# Mutating a minibinder against Shewanella SecB

The target is the preprotein translocase subunit SecB from Shewanella sp. c952, a chaperone that holds proteins unfolded for export.

Target sequence: MDRAGGNWNPQINLDLQTGVTELSPEIQEVVLTVTVSAKQGEKTAFLVEVKQAGVFLLRNLSEEDTKRAFGAICPNVLFPYARAQVSHLVTQGGFPQLLLPPVNFDALFAANANQSSPDAPGNPQPN

The site combines an exposed β-strand edge with neighboring helical surface. The first strand of a 93-residue minibinder pairs with that edge, and side chains from its sheet rest against the helix. All structures and binding effects here are computed predictions, not measurements.

Starting binder sequence: EITAKLYNKVSAKIFPKEEDGGEKTYRFVFIDENGEVRSVKVKAKKSISKELVRNAIRDFLKKNPDLKITFTVEKLEDDFIKATFDVFYEHKV

The two are predicted to dock like this:
């Protein structure tokens, strides 16, 4: 702990958002936005926002596999880079190291797929 | 088949701290195109303002003309000043 008195006990808030932009039929830009703020008492000590992006070429994927790519595969690729950048910025800003917990995007995608399953034969509900 | 080319845009953070002769020093930190961390320090005796921060960042960029960076500054709730630096760098997956 490198602050005066060694009393660093912040409330950490983490927000994750994923955006997808089609650049061409087979090329997509996926942006993972990671926002971390630290509050100690009523005061915001720092705020870090990293937008980690990638341009992904998707070929020969079914519609279902394409959804899985955007929901899990691409965010899984992006997150370790964003996590490293957040930690680097926090440390270089003069605060104790902050390591974001791992995020299981595969589990999040699987949970969404189960919710979207039809519950009766011949019920092709739009989303 | 999935292949990728990665880059990022980094929003800097504000660090209110340091008192020297009644002045407070704020740090705005970002990662440049070469992966190096840069810091812009802003000193204020009164409250920090968006324009004070903009001027400090503009002066920093004038002293570092090789940096190809744009930025925005906004005021959030509780008078927190956020600076966002648009910086591109690539790394392979």
């Amino acid at each position: 702990m490198d602050r005066a008195g060694g009393n660093w006990n912040p409330q950490i808030n983490l927000d994750l958002q994923t955006g997808v932009t089609e650049l061409s039929p087979e090329i997509q830009e996926v942006v993972l936005t990671v926002t971390v703020s630290a509050k100690q008492g009523e005061k915001t000590a720092f705020l870090v926002e990293v937008k980690q992006a990638g341009v992904f070429l998707l070929r020969n994927l079914s519609e279902e596999d394409t959804k899985r790519a955007f929901g899990a595969i691409c965010p899984n690729v992006l997150f370790p880079y964003a996590r490293a950048q957040v930690s680097h910025l926090v440390t270089q800003g003069g605060f104790p190291q902050l390591l974001l917990p791992p995020v299981n995007f595969d589990a999040l995608f699987a949970a969404n797929a189960n919710q979207s399953s039809p519950d009766a034969p011949g019920n092709p509900q739009p989303n | 088949e999935i292949t990728a080319k990665l880059y990022n845009k980094v929003s800097a953070k504000i660090f209110p701290k340091e008192e020297d002769g009644g002045e407070k020093t704020y740090r705005f930190v970002f990662i440049d195109e070469n992966g190096e961390v840069r810091s812009v320090k802003v000193k204020a005796k009164k409250s920090i303002s968006k324009e004070l921060v903009r001027n400090a960042i503009r002066d920093f960029l004038k002293k570092n003309p090789d940096l190809k960076i744009t930025f925005t500054v906004e005021k959030l709730e509780d008078d927190f000043i956020k600076a966002t630096f648009d910086v591109f760098y690539e790394h392979k997956v």

Each variant is made from, and compared with, the best design so far, called the parent.

## 1. N8L+K9D

This pair of mutations in the binder's first strand is predicted to weaken binding. In the parent, Asn8 lies against target Gln52, and Lys9 pairs through its backbone with target Lys51. The variant has no reliable pose, so its contacts are unknown, and the two effects cannot be separated.

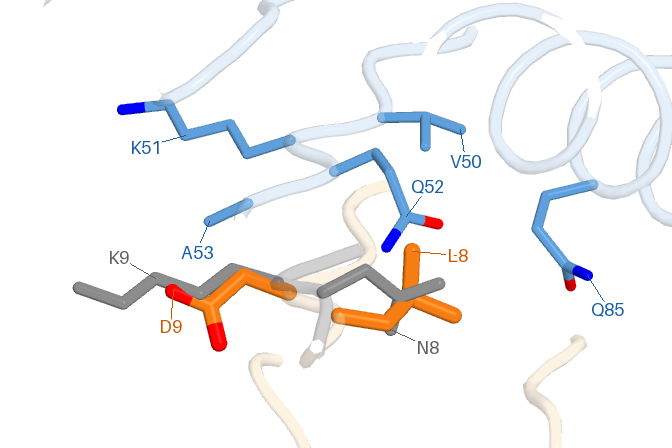
N8L+K9D near target Lys51, Gln52 and Gln85, with old side chains gray, new ones orange and target residues blue. Throughout, dashed lines are the polar contacts of just the one model drawn; only those that persist from model to model count as bonds in the text.

## 2. K92I

With isoleucine in the binder's terminal loop, predicted affinity falls. Lys92 only grazes target Tyr81, and the variant cannot be placed with confidence, so the contacts leave the loss unexplained.

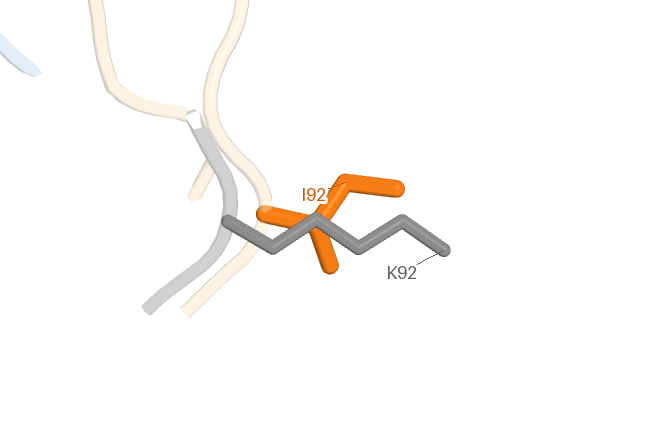
K92I, with no target residue close enough to be drawn.

## 3. P16K

P16K, late in the first strand, leaves predicted binding about the same. Pro16 brushes target Ala45, and lysine makes similarly marginal contact with Ala45 and Phe95. The parent stays.

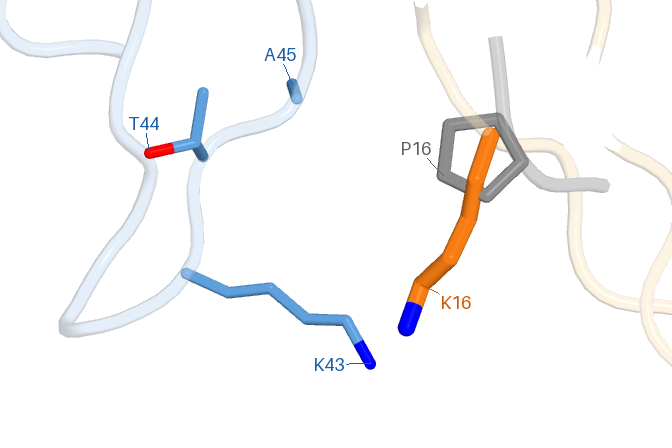
P16K beside target Lys43, Thr44 and Ala45.

## 4. I31Y

I31Y, in the binder's second strand, is predicted to strengthen binding. Ile31 rests on Gln85 and Leu89 of the target helix. Tyrosine keeps that packing and extends to His88, both packing and hydrogen bonding there, while binder His91 gains a hydrogen bond to Gln85. A ring with a polar tip seems to suit this partly polar surface. This variant becomes the parent.

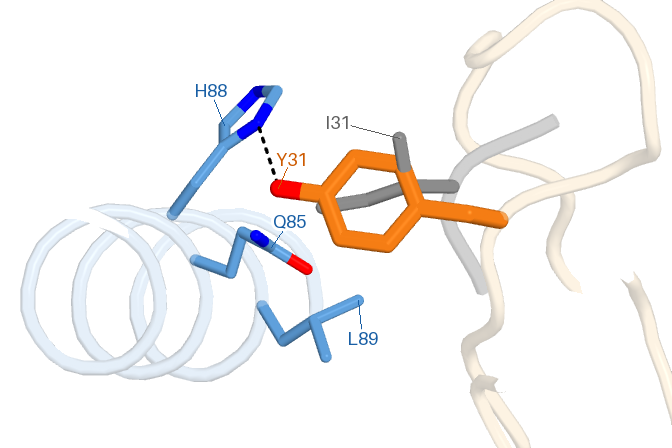
I31Y against target Gln85, His88 and Leu89.

## 5. D78Y

The loop mutation D78Y is predicted to destabilize the complex severely. Binder Asp78 hydrogen bonds to the backbone of target Thr44. A bulky ring may be unable to replace that short polar link, though the variant's pose is too uncertain to tell.

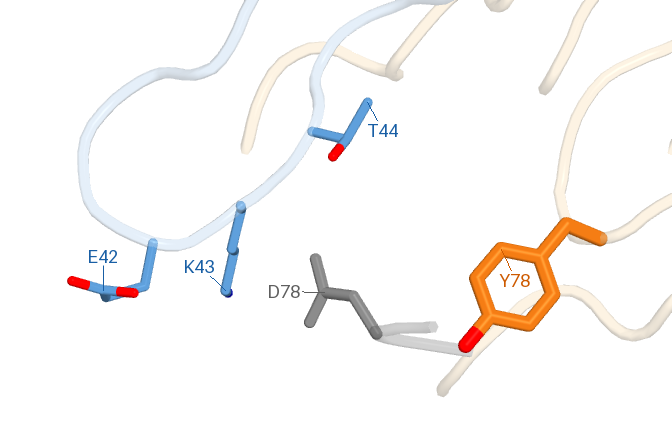
D78Y laid onto the parent's pose, near target Glu42, Lys43 and Thr44.

## 6. Y7R+D78H

This variant is predicted to bind far worse. Binder Tyr7 hydrogen bonds to target Glu29 and covers Glu29, Ala53, Gly54 and Val55. Arginine keeps only the backbone bonds, forming no salt bridge with Glu29, and His78 loses the link to Thr44. Added strand pairing at binder Ser11 and Lys13 evidently does not compensate. Either mutation could be responsible.

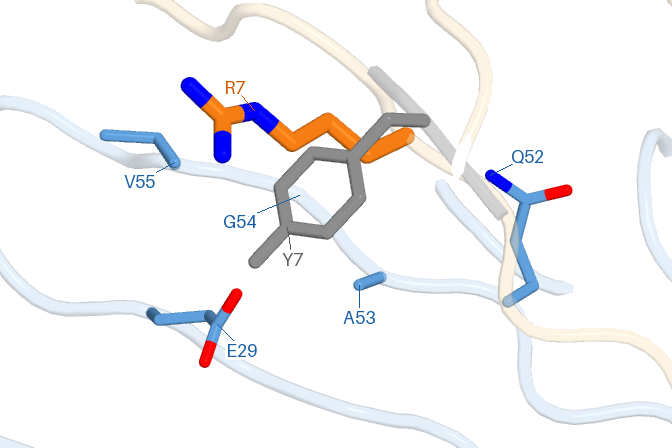
Y7R near target Glu29, Ala53, Gly54 and Val55.

## 7. V10A+K13A

Two alanines in the first strand are predicted to boost binding greatly. Val10 and Lys13 have only glancing target contacts. Ala10 packs against target Lys51 and forms a backbone hydrogen bond with it, while Ala13 meets Leu89. Smaller side chains may let the strand settle closer, although neither mutation can be credited alone. Both are carried forward.

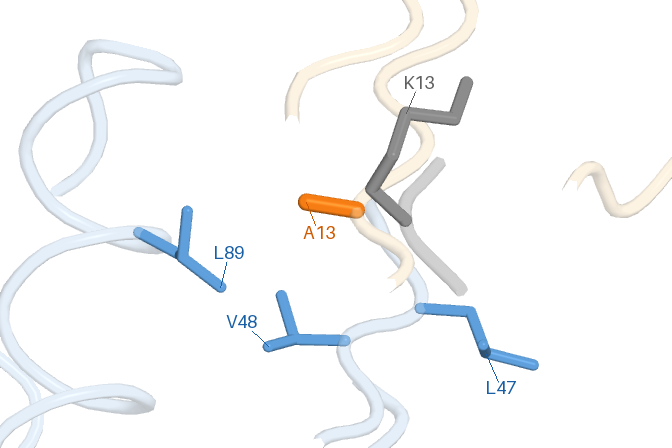
K13A among target Leu47, Val48 and Leu89.

## 8. P16A

Predicted affinity is essentially unchanged by P16A. Proline packs against target Ala45, whereas alanine, which has a free backbone NH, hydrogen bonds to it. Contacts also shift around binder Asn8, and the extra pairing brings no net predicted gain. Pro16 stays.

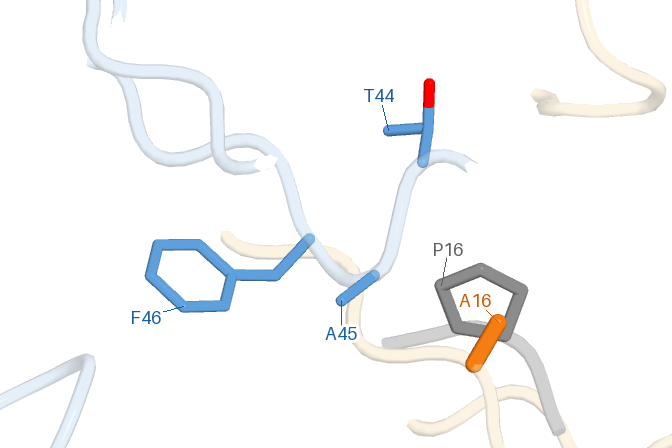
P16A alongside target Thr44, Ala45 and Phe46.

## 9. Y7T

Y7T is predicted to diminish binding sharply. Threonine retains the backbone bonds to target Gln52 and Ala53, but loses the Glu29 hydrogen bond and the packing across Ala53, Gly54 and Val55. It favors β-strands and has a hydroxyl, yet is probably too short to do tyrosine's job.

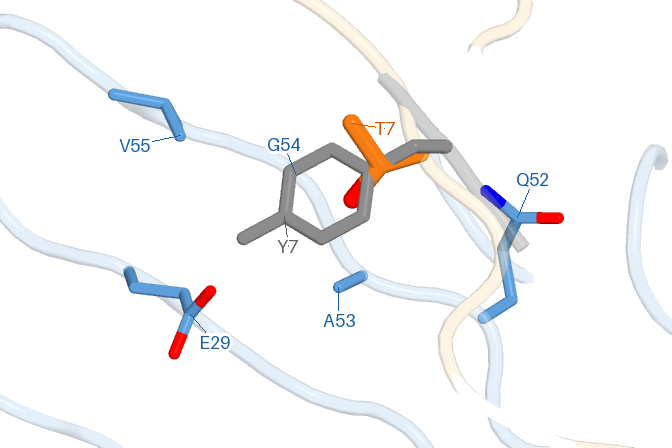
Y7T facing target Glu29, Ala53, Gly54 and Val55.

## 10. K9L

Predicted affinity rises with K9L. Binder Lys9 forms a salt bridge with target Glu29 and packs against Lys51 and Ala53. Leucine gives up the salt bridge, keeps the packing and backbone pairing, and adds contact with Val31. Covering this nonpolar patch appears to be worth more than the charge pair. Leu9 joins the parent.

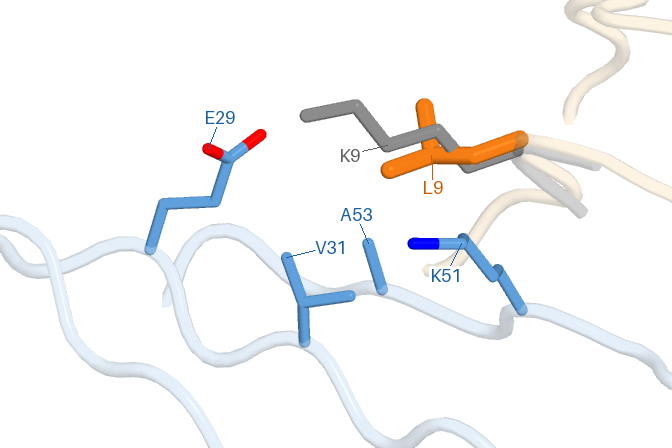
K9L among target Glu29, Val31, Lys51 and Ala53.

## 11. R27Q

R27Q, in the second strand, is predicted to bind about as well as the parent. Binder Arg27 hydrogen bonds to the backbone of target Gln92, which the shorter glutamine only skims. That bond seems to contribute little, and the parent is unchanged.

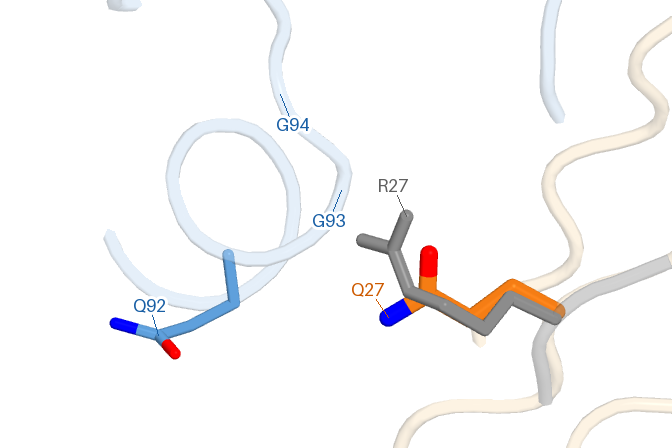
R27Q near target Gln92, Gly93 and Gly94.

## 12. Y31L

Y31L is predicted to weaken binding. Like the original isoleucine, leucine covers target Gln85 and Leu89 but lacks tyrosine's packing and hydrogen bond with His88. Both aliphatic residues thus point to the value of reaching that histidine.

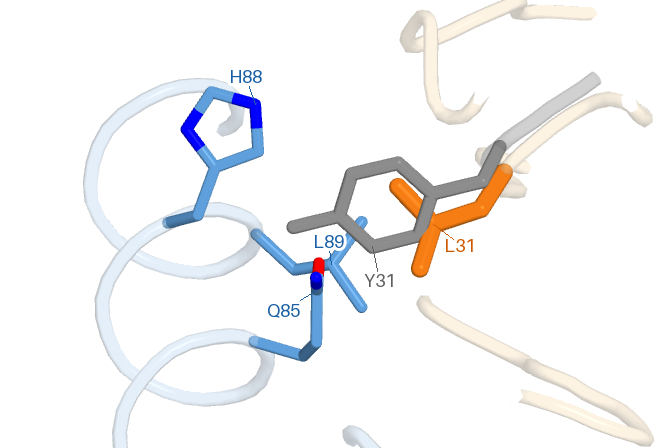
Y31L against target Gln85, His88 and Leu89.

## 13. R27S

R27S makes no appreciable difference to predicted binding. Serine loses the bond to target Gln92 and has no lasting target contact, again suggesting that this position is peripheral. Arg27 remains.

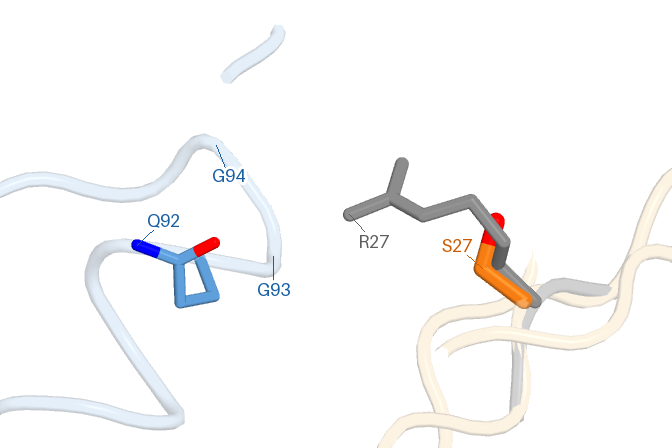
R27S near target Gln92, Gly93 and Gly94.

## 14. Y7L

The Y7L variant is predicted to bind worse. Leucine still pairs with and packs against target Ala53, but loses Gly54, Val55 and the Glu29 hydrogen bond. It preserves some packing that threonine lacked, which may explain the milder drop.

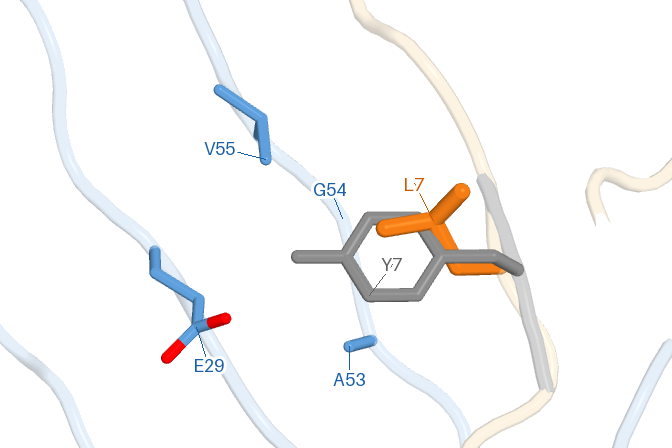
Y7L facing target Glu29, Ala53, Gly54 and Val55.

## 15. K5R

Predicted affinity holds steady with K5R. Both residues engage target Val55 through backbone hydrogen bonding, which this conservative first-strand swap preserves. Lys5 stays.

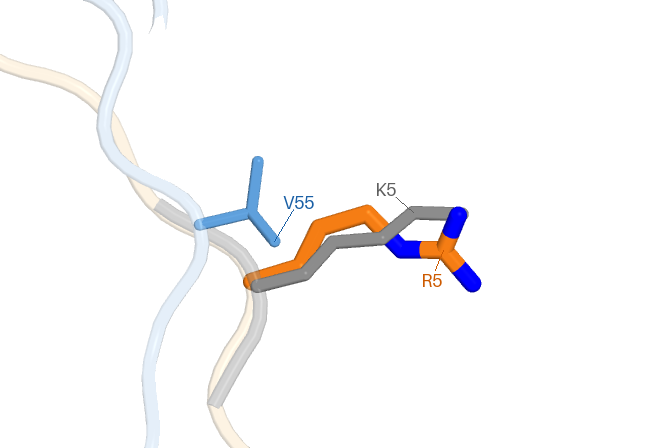
K5R beside target Val55.

## 16. A10F+F15I

This pair is predicted to destabilize the complex greatly. Phe10 keeps alanine's contacts with target Lys51 without adding any. Ile15 still meets target Phe46, Gly93 and Phe95, but loses Val90. Crowding at position 10 or poorer filling at position 15 could be the cause, and this variant cannot distinguish them.

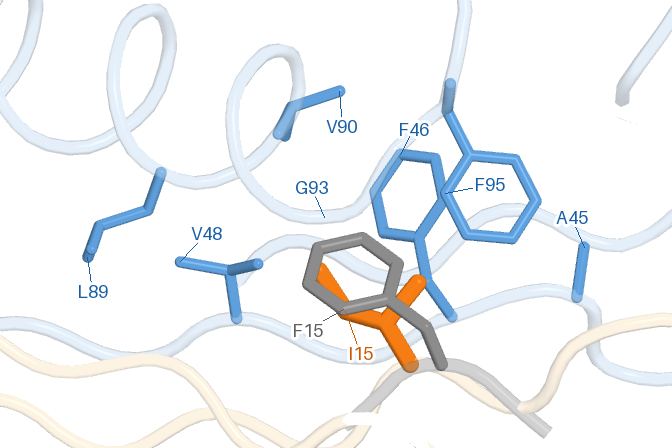
F15I among target Phe46, Val90, Gly93 and Phe95.

## The best design

The best design carries K9L+V10A+K13A+I31Y. It is predicted to bind far better than the start, with a confidently modelled interface.

Final binder sequence: EITAKLYNLASAAIFPKEEDGGEKTYRFVFYDENGEVRSVKVKAKKSISKELVRNAIRDFLKKNPDLKITFTVEKLEDDFIKATFDVFYEHKV

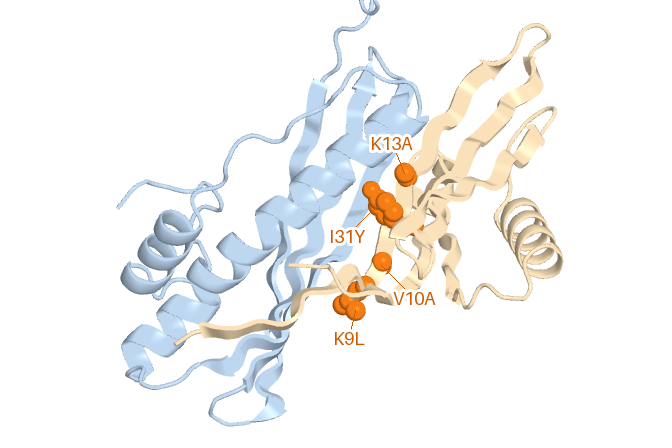
The final complex, with the target pale blue, the binder pale orange and side chains that differ from the start as orange spheres.

## What SecB wants from a binder

The predictions favor a long strand paired with target Leu47 through Arg59. Along it, they favor tyrosine at binder position 7 to cover Ala53 through Val55 and hydrogen bond to Glu29, and leucine at 9 to reach Val31. Alanines at 10 and 13 are favored as a pair. Ile2, Leu6 and Phe15 supply further nonpolar packing, though none is tested alone.

Against the helix, the predictions favor tyrosine at binder position 31, spanning target Gln85, His88 and Leu89. Binder positions 5, 16 and 27 tolerate the mutations tried, without predicted gain.

The predictions argue against shorter side chains in place of either tyrosine, and against the combinations Y7R+D78H and A10F+F15I. They also disfavor D78Y, K92I and N8L+K9D, although uncertain poses leave the reasons open.